# Designing a minibinder against CheW

Our target was the chemotaxis protein CheW from Solirubrobacterales.

Target sequence: MSTPTTRAAAPTTQQLVVLALGSEEYAVPIGHVQEIISYTAPRPVPSSDPCCRGVISLRGKIIPVFDLAMQLGVFAEPADDQRIVILEGPAGIAGVIVDDVDEVLEVDESDFEPMPQSGSAAVESVVEMKDRLIVLLAPDRLLEGLI

Starting binder: SRRRRRRRAVERVLRRYTRKLERNPGEPYEDENEIARELMEEIRDEVPEEERTLVYLTIVIYLIKLHKRLRRAAQ

Co-folded model of the target and the binder:
Amino acid sequence: MSTPTTRAAAPTTQQLVVLALGSEEYAVPIGHVQEIISYTAPRPVPSSDPCCRGVISLRGKIIPVFDLAMQLGVFAEPADDQRIVILEGPAGIAGVIVDDVDEVLEVDESDFEPMPQSGSAAVESVVEMKDRLIVLLAPDRLLEGLI
Amino acid sequence: SRRRRRRRAVERVLRRYTRKLERNPGEPYEDENEIARELMEEIRDEVPEEERTLVYLTIVIYLIKLHKRLRRAAQ
């Protein structure tokens, strides 16, 4: 008996923004990215979150900015020409500091590999390519931990 | 298809912008977001409204990498 849910649609691809933190590559789904701006030093604010670097003003909105490398446990010297990636999700809007933005990458969902349980709650999966291992972040869980 | 038409529009404006930069070497590059807004306005009728954020970010990221490559080449 065939199931009524055997509709295998066309291959499903996702578009990811690939971010650099040191020599490591991370990615977020492009639909959660509002904007990518040049680094500007956040204005410090009192915060109990050691990853919080302060706030920026973007078109009249005050947006908290976080050290993504610290959030993910990546220990590398900050790059000279960092960017702030503005992420949006159900928890709100936040900026995350990255060393670089590398590309928009289109991947087939079949290329995603599960992350072991020992990974961060912010990690969704990994994408393995020829000579690259890219860690896919879950923006909803990432933002929930930050704001 | 709509996807192919959109891709062609993006490639067209990015190619024209790249040629403009190559003909005017040495000038400082404008902010990538400002340039991307201008390019998006040129192709707004060729990009469905629900895809505009995607196309905008694709353009921004392309410009970031282009500007870095051209700065490095001018060293």

Every structure and outcome here was computed, and none was measured.

## Candidate 1

We began with p.Arg7Glu, p.Leu54Lys, p.Ile61Leu and p.Lys68Met. Binder Arg7 had no stable contact. On the third helix, Leu54 touched CheW's Gln15 and Ile30, Ile61 nestled among its Val17, Ile36, Val101, Glu103 and Val104, and Lys68 paired with its Asp100.

Introduced together, these mutations greatly impaired predicted binding. Lys54 gained a salt bridge to target Glu106, but Leu61 lost target Val17 and Val104, and Met68 could not form a salt bridge. Poorer packing and lost charge pairing probably outweighed the gain. The starting binder remained the parent sequence, our best so far.

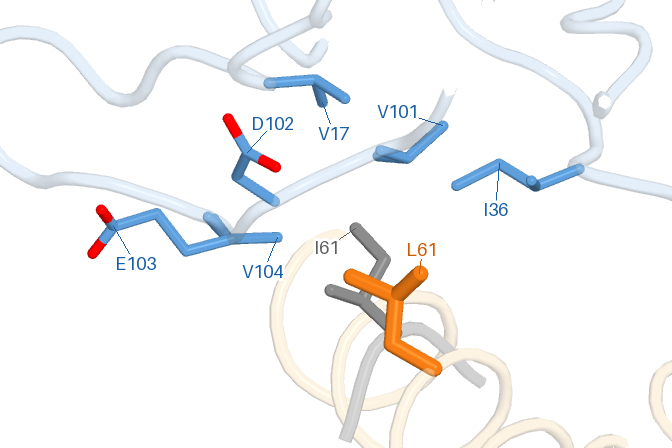
Here is p.Ile61Leu near target Ile36, Val101 and Val104, with the old side chain gray, the new one orange and target residues blue. Throughout, dashed lines are the polar contacts of just the one model drawn; some don't hold up in repeat predictions, and the text doesn't count them.

## Candidate 2

Next came p.Glu32Met, p.Asn33Asp, p.Ile64Val and p.Lys68Ile. On the binder's second helix, Glu32 had paired with target Arg83, and Asn33 had hydrogen-bonded to the backbone of target Ile36. Ile64 and Lys68 had met CheW's Arg83 and Asp100, respectively.

For this variant, predicted affinity fell steeply relative to the parent sequence. No reliable bound arrangement emerged, so lost charge pairing was only a plausible explanation.

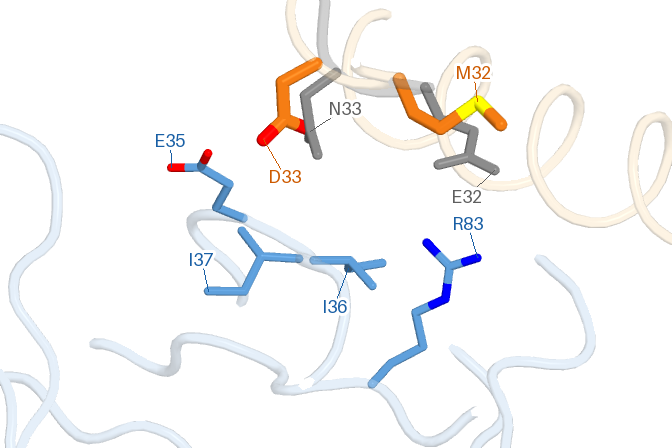
Overlaid on the parent's pose, p.Asn33Asp and p.Glu32Met appear near target Ile36 and Arg83.

## Candidate 3

This candidate combined p.Asn33Ser, p.Thr58Ala, p.Lys65Ala and p.Lys68Arg. Binder Thr58 had only grazed CheW, whereas Lys65 had engaged its Asp100, Asp102 and Val101 backbone.

Bearing these mutations, the binder was predicted to bind less strongly. Arg68 kept the bridge to target Asp100, but Ser33 exchanged a backbone hydrogen bond for contact with target Ile37, and neither alanine held CheW. Those lost polar interactions likely mattered.

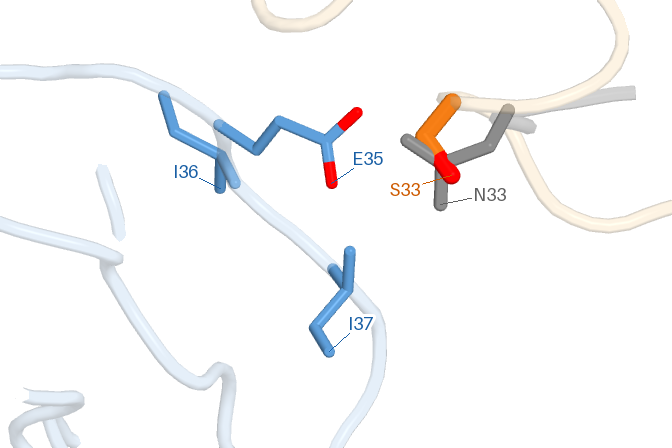
We see p.Asn33Ser beside target Glu35, Ile36 and Ile37.

## Candidate 4

Then came p.Leu57Trp alone, on the third helix, where leucine had rested against target Ile30, Val33 and Ile36.

The prediction was that this mutation strengthened binding. Tryptophan kept those neighbors and added target Gln34 and Glu35, suggesting that a broad aromatic ring covered the patch better. This became the parent sequence.

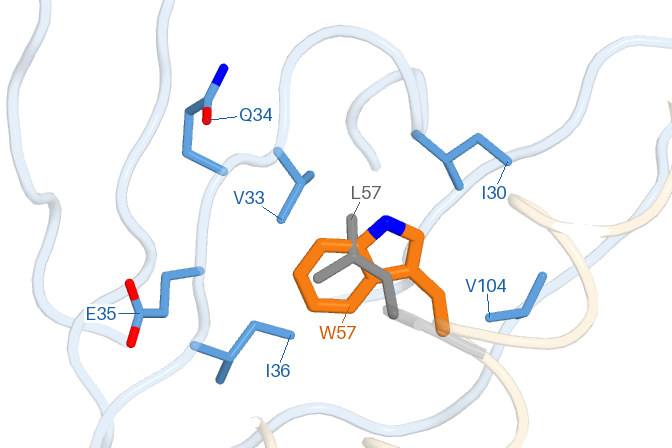
This view shows p.Leu57Trp against target Ile30 and Val33 through Ile36.

## Candidate 5

Here we had p.Leu14Ala, p.Trp57Phe and p.Lys68Arg. Binder Leu14 had no lasting target contact, Trp57 covered the patch we just saw, and Lys68 touched target Asp81 while pairing with target Asp100.

In this variant, modelled recognition of CheW was better. Phe57 retained the patch except target Gln34, and Ala14 stayed off the interface. Arg68 bridged both aspartates despite the nearby positive charge of target Arg83, and binder Arg6 paired with target Glu106. Ring fit and charge pairing could both have helped. All three mutations entered the parent sequence.

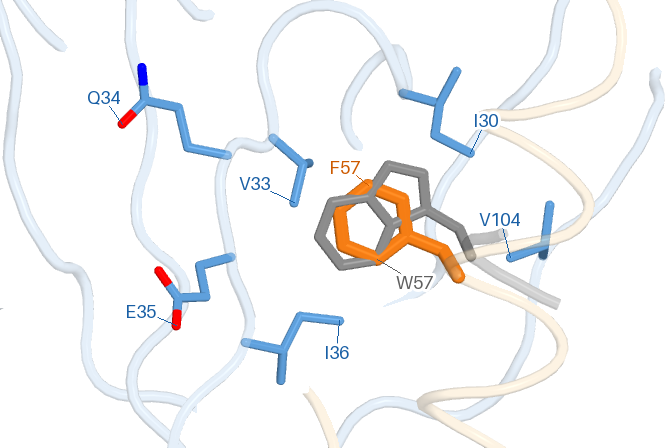
Here p.Trp57Phe faces target Ile30, Val33, Glu35 and Ile36.

## Candidate 6

The next mutations were p.Arg6Asn, p.Glu50Gln, p.Ile64Asp and p.Lys65Arg. Binder Arg6 had paired with target Glu106, Glu50 had brushed target Gln15, Ile64 had leaned on target Arg83, and Lys65 had met target Asp100 and Asp102.

Introduced into the parent sequence, they impaired computed binding. Asp64 bridged to target Arg83 and Arg65 to target Asp102, but Asp64 also approached CheW's negative Asp100, while binder positions 6 and 32 lost their bridges. The new pairings apparently could not compensate.

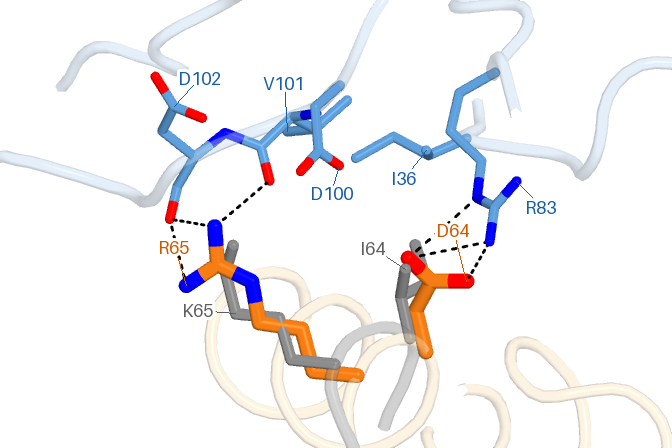
Target Arg83, Asp100 and Asp102 are drawn with p.Lys65Arg and p.Ile64Asp.

## Candidate 7

With p.Phe57Trp, tryptophan returned where phenylalanine had touched target Ile30, Val33, Glu35 and Ile36.

Predicted affinity fell relative to the parent sequence. Tryptophan again reached target Gln34, so touching more residues was no guarantee of improvement. This isolated a preference for phenylalanine, perhaps through a more comfortable fit, although the contacts did not explain it.

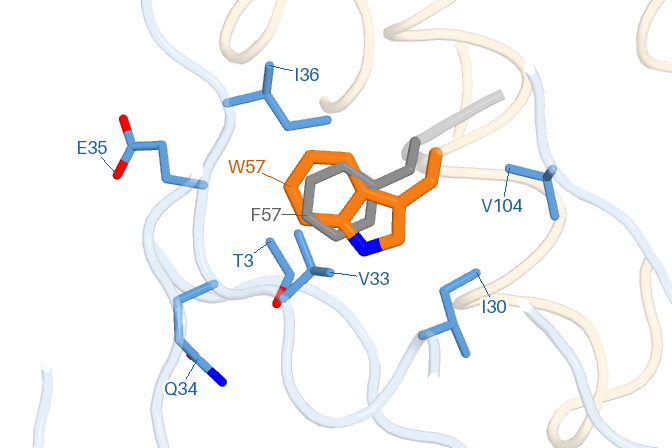
We see p.Phe57Trp beside target Ile30 and Val33 through Ile36.

## Candidate 8

We moved to p.Asn33Gln, p.Leu54Met, p.Phe57Thr and p.Ile64Glu. Binder Leu54 by then lay against target Gln15, Val104 and Glu106, while Asn33 and Phe57 shared target Glu35 and Ile36, and Ile64 touched target Arg83.

With these mutations, the binder was expected to bind far less strongly. Gln33 preserved the backbone hydrogen bond and Met54 still packed, but Thr57 reached only target Ile30 and Val104. Glu64 paired with target Arg83 as binder Glu32 let go. Losing the aromatic ring probably contributed.

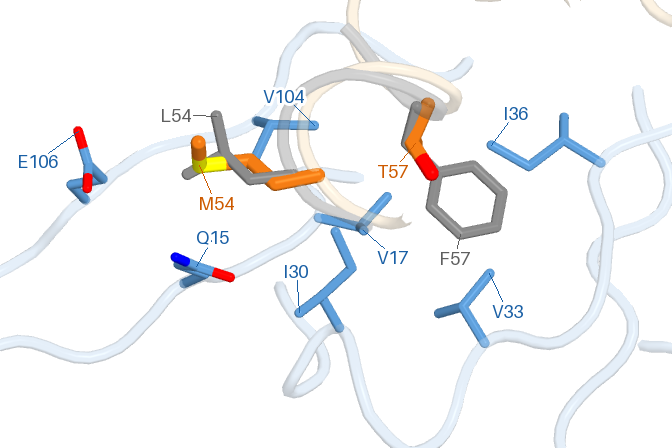
Here p.Phe57Thr and p.Leu54Met sit near target Gln15, Ile30 and Val104.

## Candidate 9

This one carried p.Phe57Met, p.Ile61Thr, p.Arg68Gly and p.Arg71Met. Along the helix from Phe57's patch, binder Ile61 had touched target Val101 and Glu103, Arg68 had bridged target Asp81 and Asp100, and Arg71 had sat near target Arg83.

The calculation suggested that these mutations weakened binding. Met57 and Thr61 still packed, but Gly68 and Met71 had no stable partners. Any relief from charge repulsion seemed insufficient to offset lost bridges and reduced hydrophobic bulk.

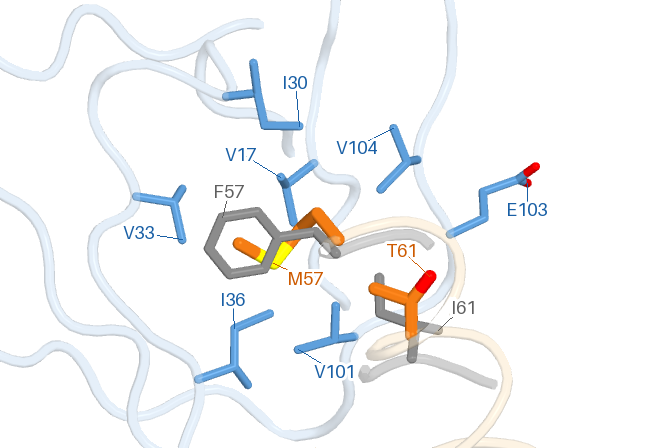
This view places p.Phe57Met and p.Ile61Thr by target Ile36, Val101 and Val104.

## Candidate 10

Next were p.Arg6Tyr, p.Phe57Met, p.Ile61Leu and p.Arg68Lys. The binder's arginines had paired with acidic target residues, while Phe57 and Ile61 had supplied central packing.

In this variant, predicted recognition was much poorer. Tyr6 lost target Glu106, and Lys68 kept target Asp100 but not Asp81. Met57 and Leu61 both reached target Val104, so I suspected lost charge pairing and altered shape more than an absence of packing.

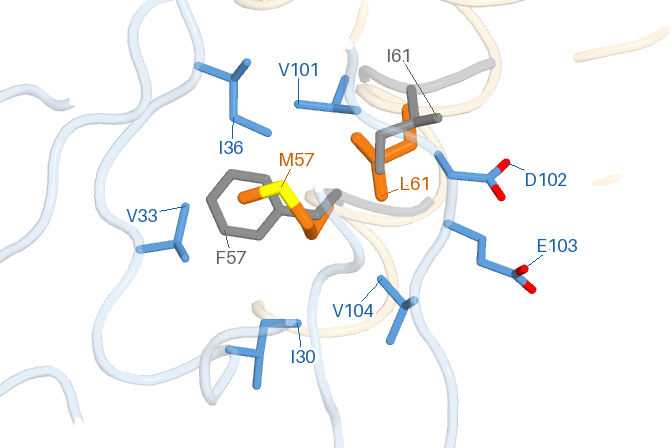
Target Ile30, Ile36 and Val104 accompany p.Phe57Met and p.Ile61Leu.

## Candidate 11

Then we had p.Asn33Leu, p.Phe57Met, p.Lys65Glu and p.Arg68Glu. Binder Asn33 and Phe57 had both engaged target Ile36, while Lys65 and Arg68 had both paired with target Asp100.

Placed in this binder, the mutations severely impaired predicted binding. The complex could not be modelled with confidence. Plausibly, CheW's aspartates repelled the glutamates, and leucine could not replace asparagine's hydrogen bond.

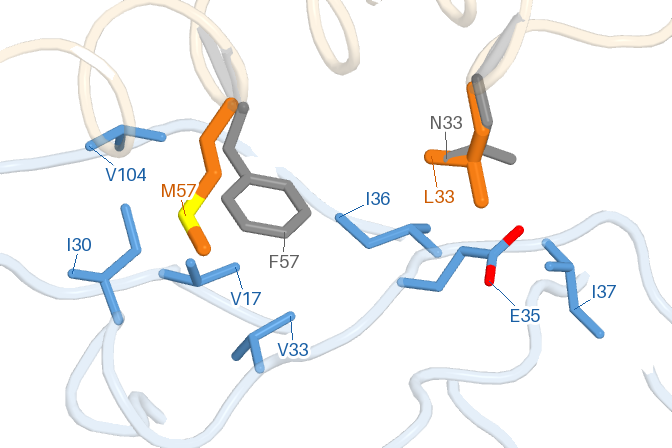
Superimposed on the parent's pose, p.Phe57Met and p.Asn33Leu appear near target Ile30, Glu35 and Ile36.

## Candidate 12

This candidate brought p.Leu54Glu, p.Ile61Glu, p.Lys65Asn and p.Arg68Leu. Binder Leu54 and Ile61 had lain along the target strand bearing Val101, Glu103, Val104 and Glu106, while Lys65 and Arg68 had faced CheW's aspartates.

Computed affinity fell far below that of the parent sequence. There was no trustworthy pose to inspect, but adding negative charge and removing positive charge probably suited this acidic surface badly.

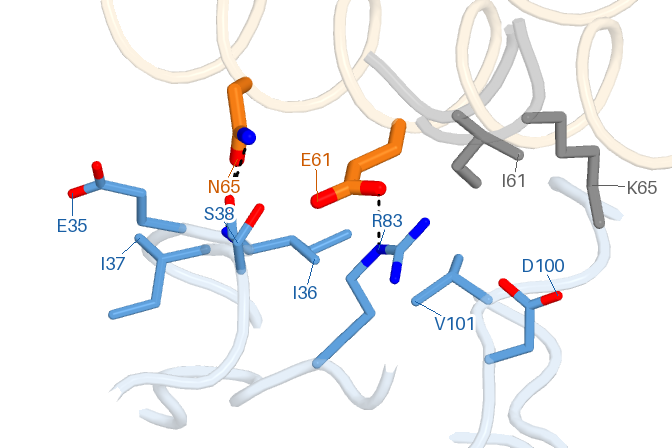
Here p.Ile61Glu and p.Lys65Asn are drawn with target Ile36, Arg83 and Asp100.

## Candidate 13

We came to p.Arg6Lys, p.Glu50Asp and p.Ile64Thr, at positions that had met target Glu106, Gln15 and Arg83, respectively.

Bearing these mutations, the binder was predicted to hold CheW less strongly. Asp50 and Thr64 kept their neighbors, but Lys6 lost its bridge, as did binder Glu32. Lysine may have lacked arginine's reach, although its effect was not isolated.

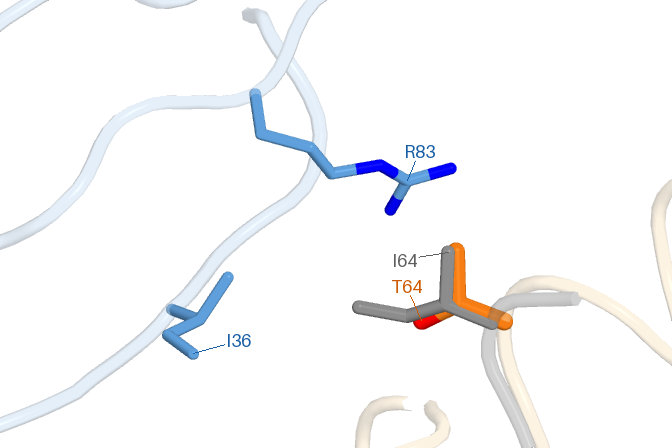
We see p.Ile64Thr beside target Ile36 and Arg83.

## Candidate 14

The mutation p.Leu70Ile changed a third-helix residue with no persistent target contact.

The prediction was that it left binding about unchanged. Ile70 also stayed off the interface, which probably explained the tolerance, although binder Lys65 and Arg71 gained polar contacts. The parent sequence kept leucine.

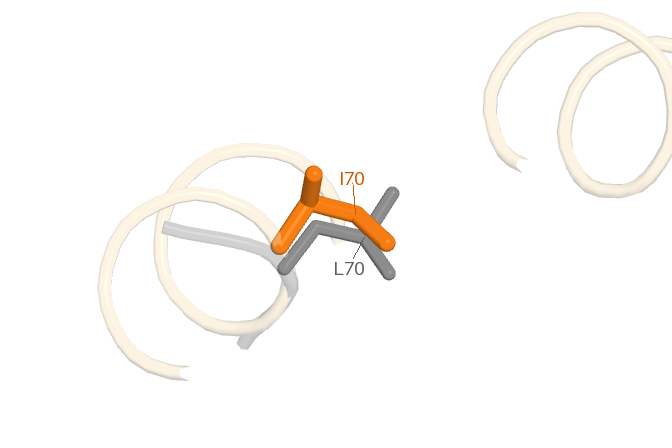
This is p.Leu70Ile, with no target residue near enough to draw.

## Candidate 15

With p.Phe57Tyr, a hydroxyl was added to the ring that had covered target Ile30, Val33, Glu35 and Ile36.

In this variant, modelled recognition was intact, at about the parent's level. Tyr57 hydrogen-bonded to the backbone of target Gln34 and Glu35, perhaps only repaying the cost of taking its hydroxyl out of water. Phenylalanine stayed.

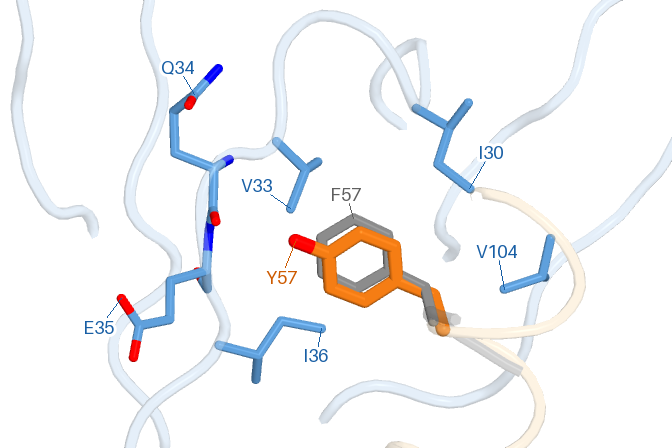
Here p.Phe57Tyr lies alongside target Val33, Gln34 and Glu35.

## Candidate 16

This candidate combined p.Glu50Arg, p.Glu51Asp, p.Thr53Leu and p.Leu54Tyr, early in the third helix. Binder Glu50 had grazed target Gln15, Glu51 had no stable partner, Thr53 had touched target Ile30, and Leu54 had met target Gln15, Val104 and Glu106.

Introduced together, the mutations improved predicted binding. Tyr54 extended its packing to target Leu105, and Asp51 hydrogen-bonded to target Gln15 despite approaching CheW's negative Glu106. Arg50 and Leu53 kept the same neighbors, while binder Arg2 and Arg3 engaged target Glu106. Broader packing and better charge pairing may have shared the credit, and all four mutations were kept.

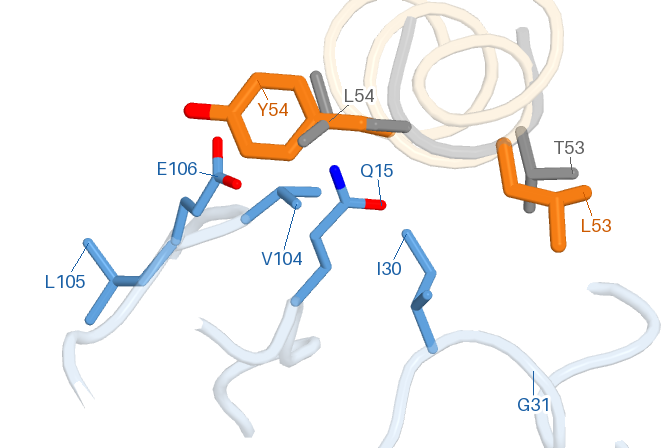
Target Gln15, Ile30 and Val104 through Glu106 appear with p.Leu54Tyr and p.Thr53Leu.

## What CheW wanted from a binder

Candidate 16 was the best overall, with a confidently modelled interface and far better predicted binding than the start.

Final binder: SRRRRRRRAVERVARRYTRKLERNPGEPYEDENEIARELMEEIRDEVPERDRLYVYFTIVIYLIKLHRRLRRAAQ

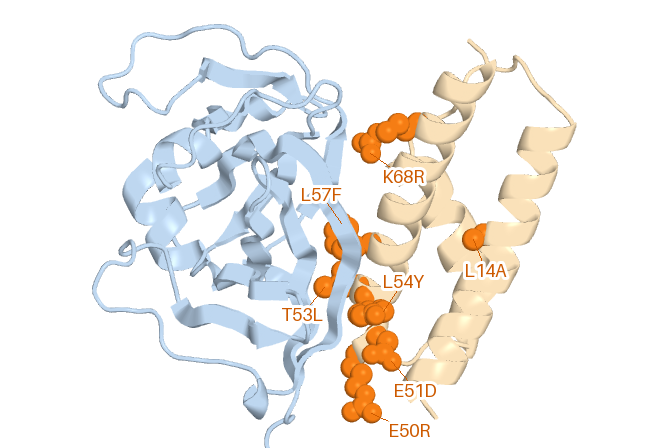
The whole final complex shows CheW in pale blue and the binder in pale orange, with side chains that differ from the start as orange spheres.

So what did the predictions favor? At the center, they favored an aromatic ring at binder position 57 against target Ile30, Val33 and Ile36: phenylalanine or tyrosine, ahead of tryptophan, which had beaten leucine. The other interface preferences were less certain, because those mutations came in groups. They pointed to isoleucines at binder positions 61 and 64, Leu53 and Tyr54 for further packing, and Asn33 for hydrogen bonding to the target backbone.

Around that center, they favored complementary charges: first-helix arginines facing target Glu106 and Asp108, binder Lys65 and Arg68 facing target Asp81, Asp100 and Asp102, and binder Glu32 facing target Arg83. They disfavored combinations that removed the ring at binder position 57, put polar side chains at 61 or 64, or stripped positive charge from 65 or 68.